Target, a ParB/Sulfiredoxin domain-containing protein from Acaryochloris, possibly one domain of it: MSIHRYDLQLTENLSISKIKIDQEIQVLSKSNDAVISEFAEAMRKGADFPPITVFYDGSEYWLADGFSRIKAKEANGDSYILAEVEFGSRHEAKLYAVVTNTNQKSN

Starting antibody Fv, with VH called HC and VL called LC, each numbered sequentially: VH: QVQLQQSGGGSVKPGGSLKLSCSASGFTFDPFIDSWVRQTPEKRLEWVASMLNNGNTYYPDTVKGRFTISRDTVKNIVYLQMSSLRSEDTAMYYCVRRVPSQYYWGQGTTVTVSS VL: DVLLTQTPLSLPVSLGEQASISCRSSQSLLHKGFLNYLEWYLQKPGQSPKLLIYKASNRASGVPDRFSGSGSGTDFTLKISRVEAEDLGIYYCFQNLYTPLTFGGGTKLEIK

The structures and binding outcomes described here are all computed from predicted interfaces; nothing has been measured in the laboratory.

## HC N53→Y with LC Y98→F

For N53→Y in CDR-H2 together with Y98→F in CDR-L3, predicted binding to the target is steady, so the starting design stays in place. HC N53 only grazes the target's L10 and E12, and the tyrosine does no more. LC Y98 lies against the target's I3 and R5; phenylalanine keeps both and adds H4. Elsewhere, LC T99 loses its contact with the target's L8. Phenylalanine differs from tyrosine only by a hydroxyl, which probably explains why so little changes there.

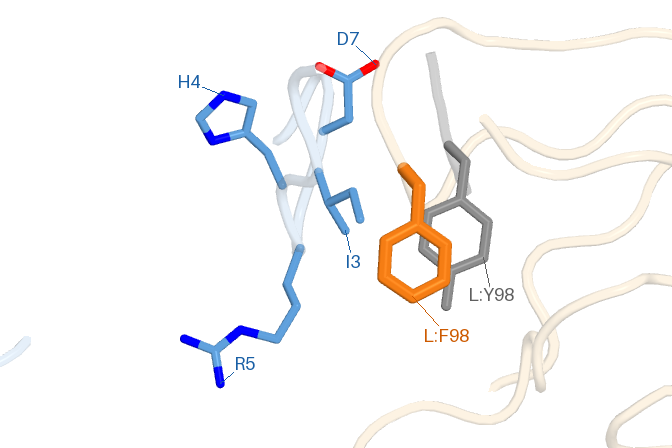
Close-up of LC Y98→F, with the old side chain in gray, the new one in orange and the target's I3, H4, R5 and D7 in blue. Throughout, dashed lines are the polar contacts of just the one model drawn; the text counts only contacts that most of the models share.

## HC S50→G with LC Y54→D

According to the prediction, S50→G in CDR-H2 and Y54→D in the LC framework make the binder no better or worse at holding the target. The starting design is still the one to build on. HC S50 touches the target's L8 only lightly, and glycine gives that up. LC Y54 sits at the edge of the target's E92, where the aspartate places a second negative charge. LC T99 and L101 also lose their packing on L8. One would expect some cost from the like charges, yet none is predicted, and the contacts don't say why.

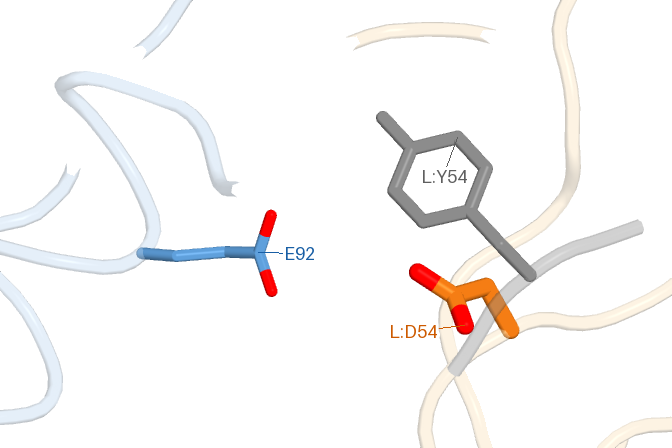
Close-up of LC Y54→D beside the target's E92.

## HC S50→R with HC L52→Y

The interface with S50→R and L52→Y, both in CDR-H2, is likely equal to that of the best design so far, which remains the start. R50 finds no lasting partner on the target. L52 rests on the target's L8, while Y52 covers L8, Q9 and L10 and its side chain hydrogen-bonds to the backbone of L8. Nearby, HC R98 gives up the target's F87 as HC I33 takes it on. The extra contacts at Y52 bring no predicted gain, perhaps because they are offset elsewhere.

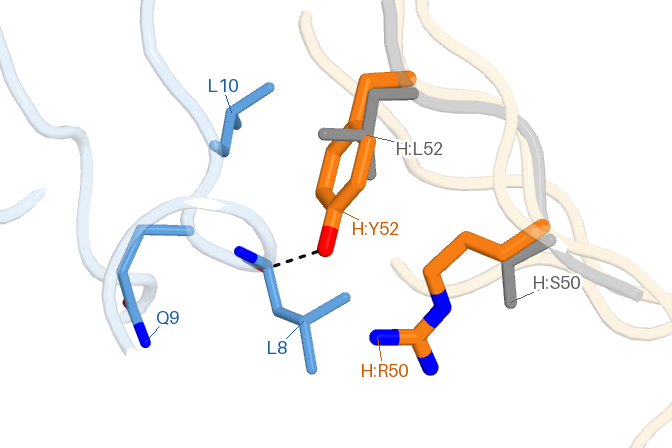
Close-up of HC L52→Y and HC S50→R near the target's L8, Q9 and L10.

## LC F34→Y with LC L35→H

In the event of F34→Y and L35→H, neighbors in CDR-L1, affinity for the target will probably decrease, and the variant is dropped. In the starting design, LC F34 packs against the target's L95, Y96 and V99, and LC L35 against F55 and Y96. The model doesn't place either new side chain reliably, so their contacts can't be read. A likely reason for the loss is that both mutations bring polar groups to a largely greasy surface, though the pair can't show which one matters more.

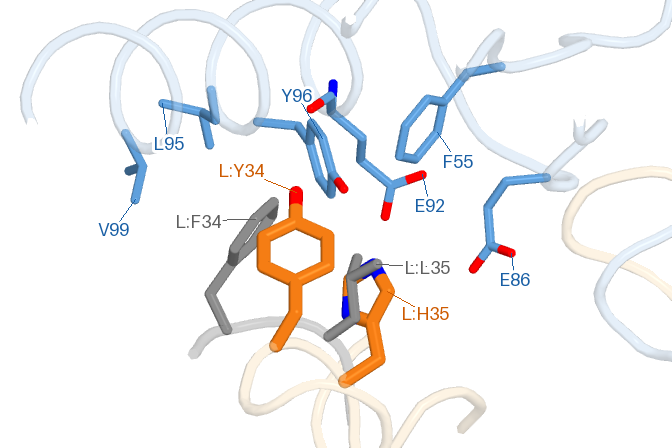
Close-up of LC F34→Y and LC L35→H around the target's F55, E86, E92, L95, Y96 and V99.

## HC R98→H with LC F34→L

In the variant with R98→H in CDR-H3 and F34→L in CDR-L1, the binder's predicted hold on the target is stronger, and this becomes the best design so far. H98 still packs on the target's F87, as R98 does. L34 keeps the target's Y96 and V99 but lets go of L95. The backbone of HC D30 gains a hydrogen bond to the target's Y61, while LC T99 loses L8. Leucine at LC 34 stays nonpolar, which plausibly suits this greasy patch, but the gain can't be divided between the two mutations.

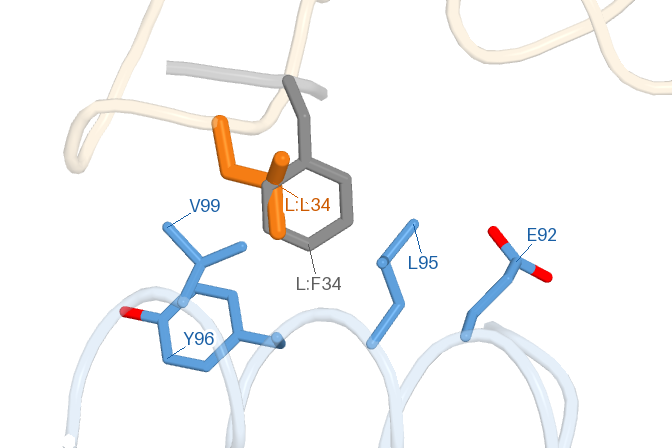
Close-up of LC F34→L near the target's E92, L95, Y96 and V99.

## HC F29→L with LC L101→D

For F29→L in CDR-H1 and L101→D in CDR-L3, predicted binding to the target is far lower, and neither mutation is kept. HC F29 packs on the target's G58 and LC L101 on L8; both contacts vanish. HC D30 loses its backbone hydrogen bonds to the target's Y56 and Y61, though its side chain now bonds to Y56, and HC P31 leaves L10. LC Q27 gains a hydrogen bond to the target's S2. An aspartate facing a leucine is a poor match, which may account for part of this large drop.

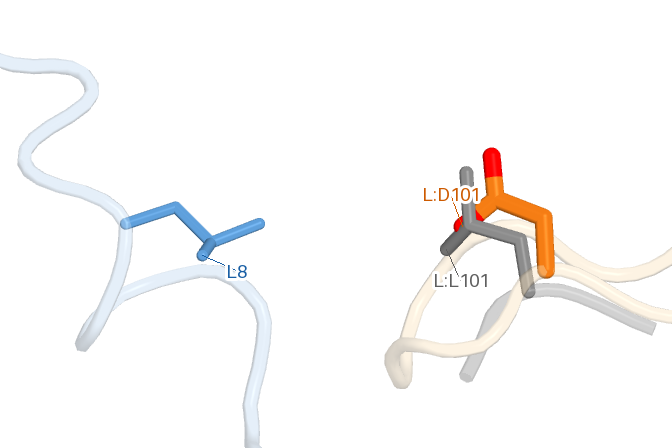
Close-up of LC L101→D beside the target's L8.

## HC F29→H with LC P100→N

According to the prediction, F29→H in CDR-H1 and P100→N in CDR-L3 make the binder worse at holding the target, so the best design so far is unchanged. H29 still packs on the target's G58. LC P100 only skims the target's H4, and N100 loses even that, while LC L97 comes away from Y6. Histidine is more polar than phenylalanine, which may hurt at HC 29, but the LC changes could matter as much.

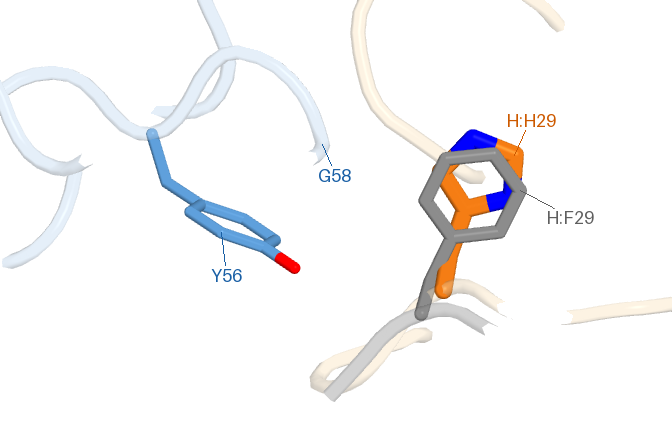
Close-up of HC F29→H near the target's Y56 and G58.

## LC Y37→K with LC N96→Y

The interface with Y37→K in CDR-L1 and N96→Y in CDR-L3 is likely better than that of the best design so far, and the variant takes its place. LC Y37 packs on the target's Y6 and hydrogen-bonds to E86; K37 drops Y6 and forms a salt bridge with E86 instead. LC N96 has only a faint contact with Y6, and Y96 has no lasting one. A positive charge facing a glutamate is a sensible pairing and may contribute, but this variant doesn't separate it from N96→Y.

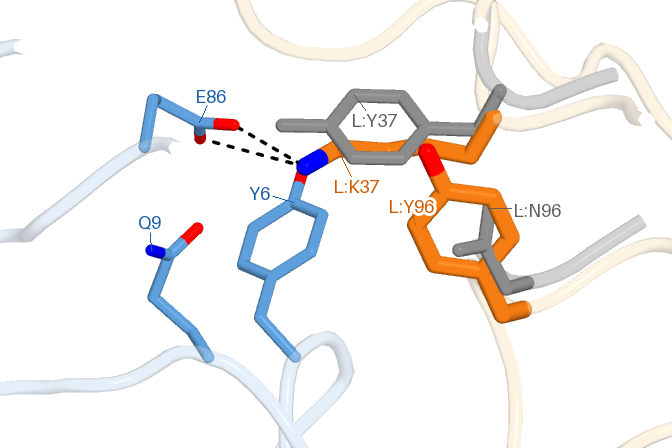
Close-up of LC Y37→K and LC N96→Y near the target's Y6, Q9 and E86.

## HC F29→S with HC D30→T

In the event of F29→S and D30→T, side by side in CDR-H1, affinity for the target will probably decrease. The design with K37 and Y96 in LC is retained. HC F29 packs on the target's G58, and S29 reaches nothing. The backbone of HC D30 hydrogen-bonds to the target's Y56; T30 packs on Y56 but loses that bond. LC Y98 picks up I3. Serine is probably too small to replace the phenylalanine, though the change at HC 30 may share the blame.

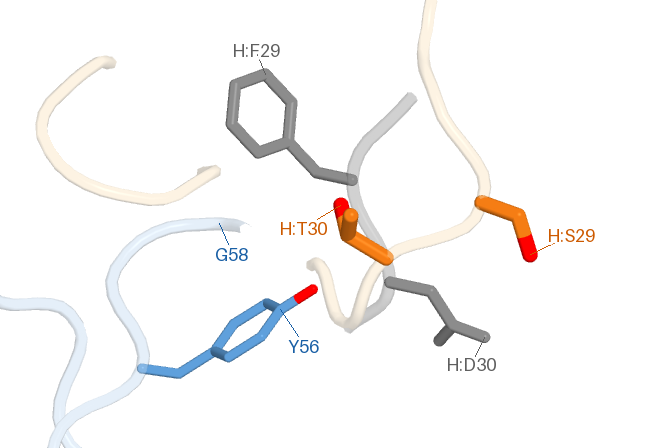
Close-up of HC D30→T and HC F29→S near the target's Y56 and G58.

## HC L52→N with HC H98→Y

In the variant with L52→N in CDR-H2 and H98→Y in CDR-H3, the binder's predicted hold on the target is weaker, and both mutations are set aside. HC L52 packs on the target's L8 and L10, whereas N52 only brushes L10. H98 and Y98 both pack on F87. The clearer loss is at HC 52, where a small polar side chain probably makes a poor partner for two leucines.

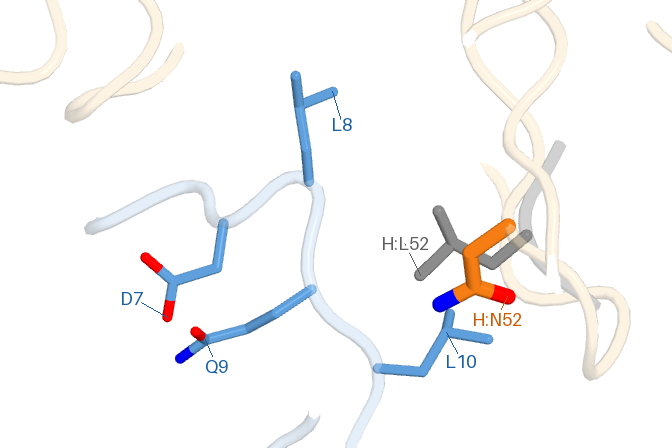
Close-up of HC L52→N near the target's D7, L8, Q9 and L10.

## HC P31→I with LC H31→K

For P31→I in CDR-H1 and H31→K in CDR-L1, predicted binding to the target is higher, and the variant becomes the best design so far. HC P31 packs on the target's L10, E12 and Y56; I31 keeps all three and adds Y61, V85 and F87. LC H31 packs on Y6 and hydrogen-bonds to Q9; K31 keeps the bond to Q9 and adds a salt bridge with E86. HC D30 also gains a side-chain hydrogen bond to Y61, and LC Y98 packs on Y6. Both mutations add contacts, so either or both may drive the gain; the larger nonpolar surface of isoleucine fits its new neighbors well.

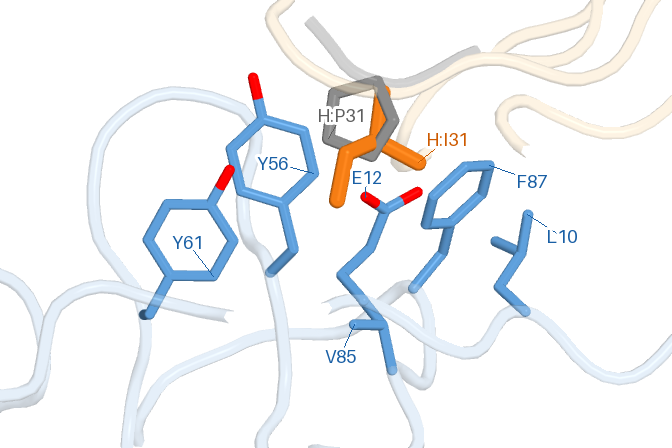
Close-up of HC P31→I among the target's L10, E12, Y56, Y61, V85 and F87.

## LC Y96→F with LC Y98→S

According to the prediction, Y96→F and Y98→S, both in CDR-L3, make the binder no better or worse at holding the target, and the design with HC I31 and LC K31 stands. F96 packs on the target's L8, where Y96 has no lasting contact. LC Y98 packs on Y6; S98 gives that up for light touches on R5 and D7. LC K31 also packs on E86. The new contact at LC 96 may offset the one lost at LC 98.

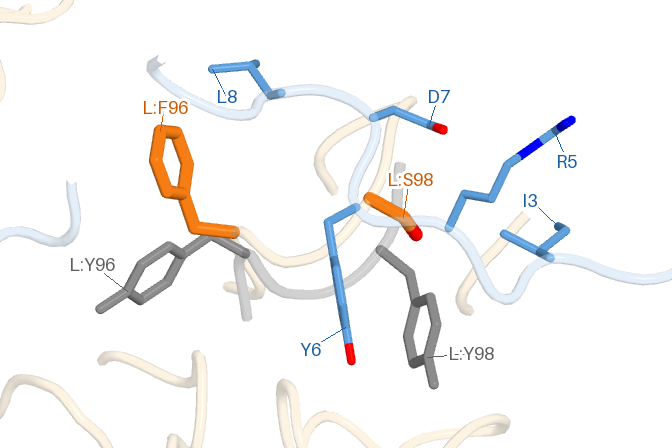
Close-up of LC Y98→S and LC Y96→F near the target's I3, R5, Y6, D7 and L8.

## HC I33→L with HC P100→K

The interface with I33→L in CDR-H1 and P100→K in CDR-H3 is likely far worse than that of the best design so far, which is kept. HC I33 packs on the target's L10, and L33 shifts to L8. HC P100 packs on Y56, D57, G58 and F87; K100 retains only G58. HC D30 loses its hydrogen bonds to Y56 and Y61, and LC Y98 loses Y6. New bonds from HC S101 to the backbone of F87 and from LC K31 to E84 don't compensate. A flexible, charged lysine probably replaces the compact proline badly beside two aromatic rings, although I33→L may add to the damage.

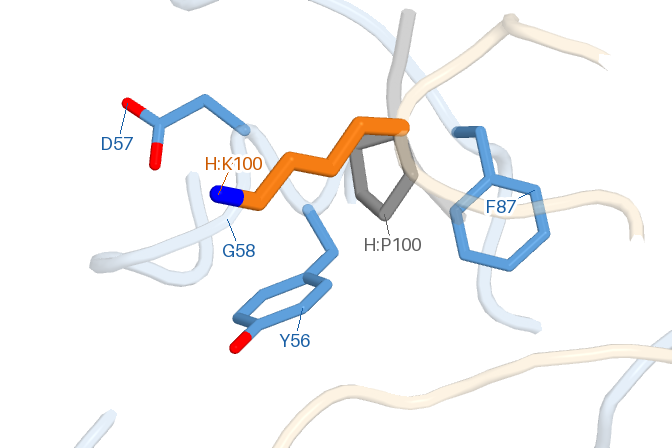
Close-up of HC P100→K near the target's Y56, D57, G58 and F87.

## LC K37→L with LC Y98→F

In the event of K37→L in CDR-L1 and Y98→F in CDR-L3, affinity for the target will probably stay put, and neither mutation is adopted. LC K37 has a salt bridge with the target's E86, and L37 touches nothing steadily. LC Y98 packs on Y6, but F98 only brushes D7. LC L34 also loses V99, while LC K31 adds packing on E86. K31 already pairs with E86 in this design, which may be why losing the charge at LC 37 costs so little.

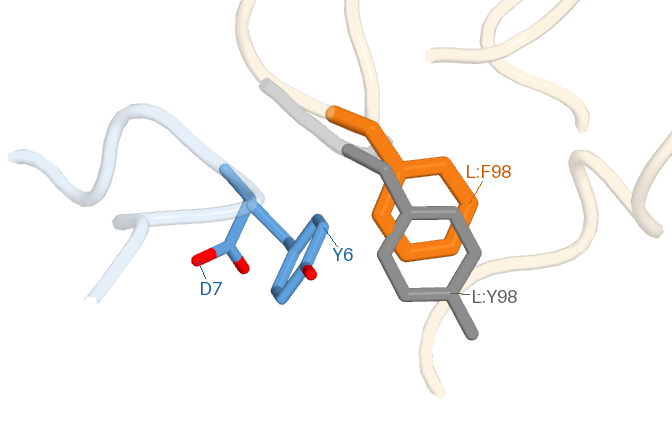
Close-up of LC Y98→F near the target's Y6 and D7.

## HC F29→L with HC Y58→L

In the variant with F29→L in CDR-H1 and Y58→L in CDR-H2, the binder's predicted hold on the target is weaker, and the best design so far carries on. L29 still packs on the target's G58, but HC P100 no longer does. HC Y58 packs on L8, and L58 scarcely reaches it. HC D30 adds packing on Y56. Leucine is shorter than tyrosine, which probably explains the weaker contact at HC 58, but the two mutations can't be judged separately.

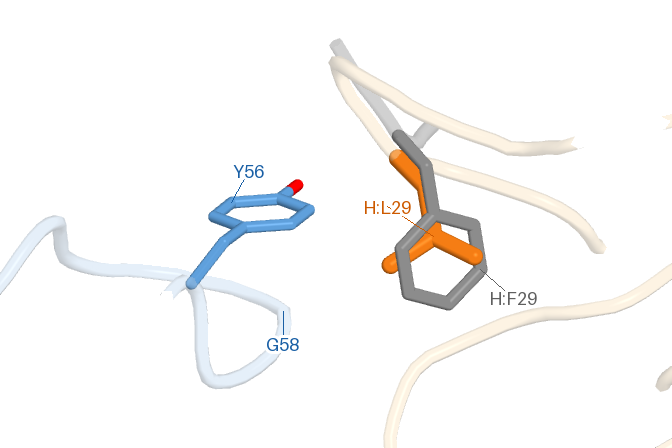
Close-up of HC F29→L near the target's Y56 and G58.

## HC Y58→R with LC Y98→T

For Y58→R in CDR-H2 and Y98→T in CDR-L3, predicted binding to the target is steady, so nothing is carried forward. R58 keeps the packing of HC Y58 on the target's L8, and its side chain adds a hydrogen bond to the backbone of D7. T98 loses the packing of LC Y98 on Y6 and only skims R5 and D7. Arginine is long and polar enough to do both jobs at HC 58, which may balance the loss in LC.

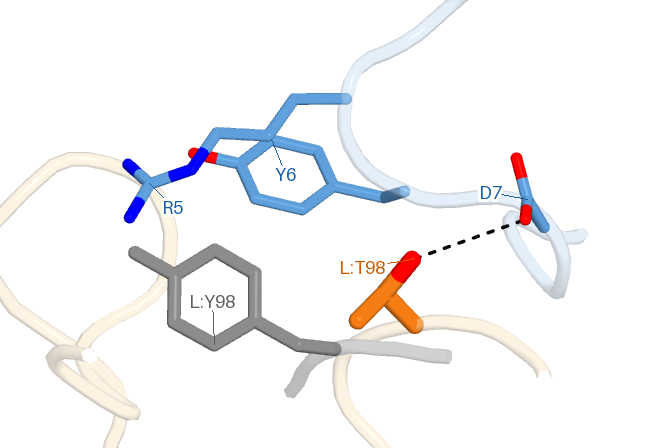
Close-up of LC Y98→T near the target's R5, Y6 and D7.

## HC F32→D with HC Y58→N

According to the prediction, F32→D in CDR-H1 and Y58→N in CDR-H2 make the binder worse at holding the target, and both are rejected. HC F32 and D32 alike only graze the target's F87, and N58 packs on L8 as Y58 does. HC D30 even gains packing on Y56, and HC I33 on F87. These contacts don't explain the loss.

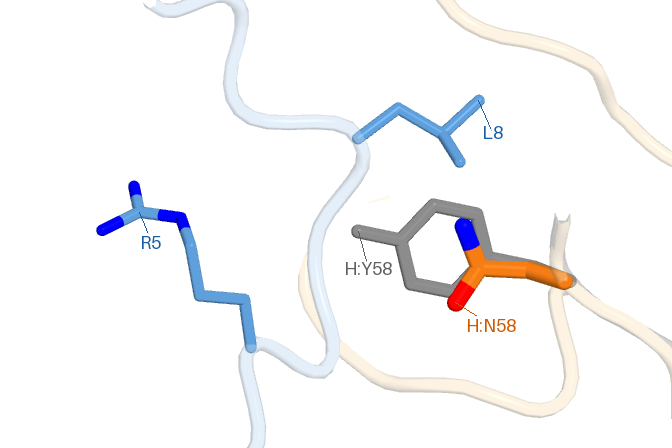
Close-up of HC Y58→N near the target's R5 and L8.

## The best design overall

The best design is the variant that introduced HC I31 and LC K31. It also carries HC H98 and LC L34, K37 and Y96, and it is predicted to bind far better than the start: VH: QVQLQQSGGGSVKPGGSLKLSCSASGFTFDIFIDSWVRQTPEKRLEWVASMLNNGNTYYPDTVKGRFTISRDTVKNIVYLQMSSLRSEDTAMYYCVRHVPSQYYWGQGTTVTVSS VL: DVLLTQTPLSLPVSLGEQASISCRSSQSLLKKGLLNKLEWYLQKPGQSPKLLIYKASNRASGVPDRFSGSGSGTDFTLKISRVEAEDLGIYYCFQYLYTPLTFGGGTKLEIK

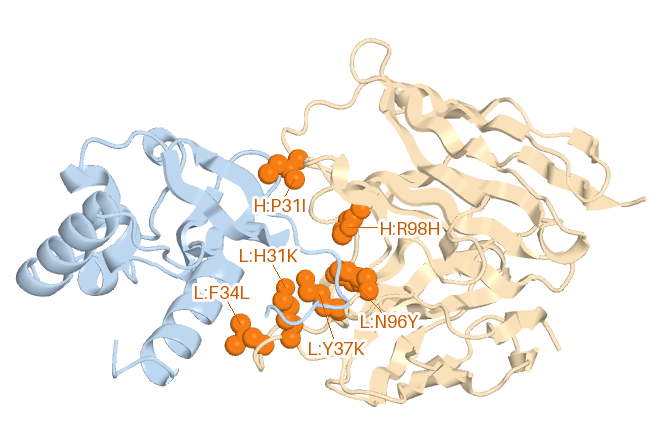
The whole final complex, with the target in pale blue, the binder in pale orange and the side chains that differ from the start shown as orange spheres.

## What this target wants from a binder

The predictions favor a nonpolar HC surface over the target's L10, Y56, G58 and F87. Isoleucine at HC 31 has the broadest contact there, and proline at HC 100 is worth keeping. Phenylalanine at HC 29 also looks best: leucine, histidine and serine all appear in weaker variants, though never alone. HC 52 accepts leucine or tyrosine, while asparagine appears in a weaker one. HC 58 seems to need reach, since tyrosine and arginine hold up and the variants with leucine or asparagine don't.

On the LC side, leucine suits position 34, facing the target's Y96 and V99, and leucine at 101 suits L8. The target's E86 and E92 invite positive charge, supplied by K31, K37 and K55, but K37 appears dispensable once K31 is present. LC 98 is tolerant: phenylalanine, serine and threonine all leave the prediction about level.

The things to avoid are polar groups in the greasy LC 34 and 35 patch, aspartate at LC 101 and lysine at HC 100. Because every variant pairs two mutations, each of these lessons is a lead to test one mutation at a time.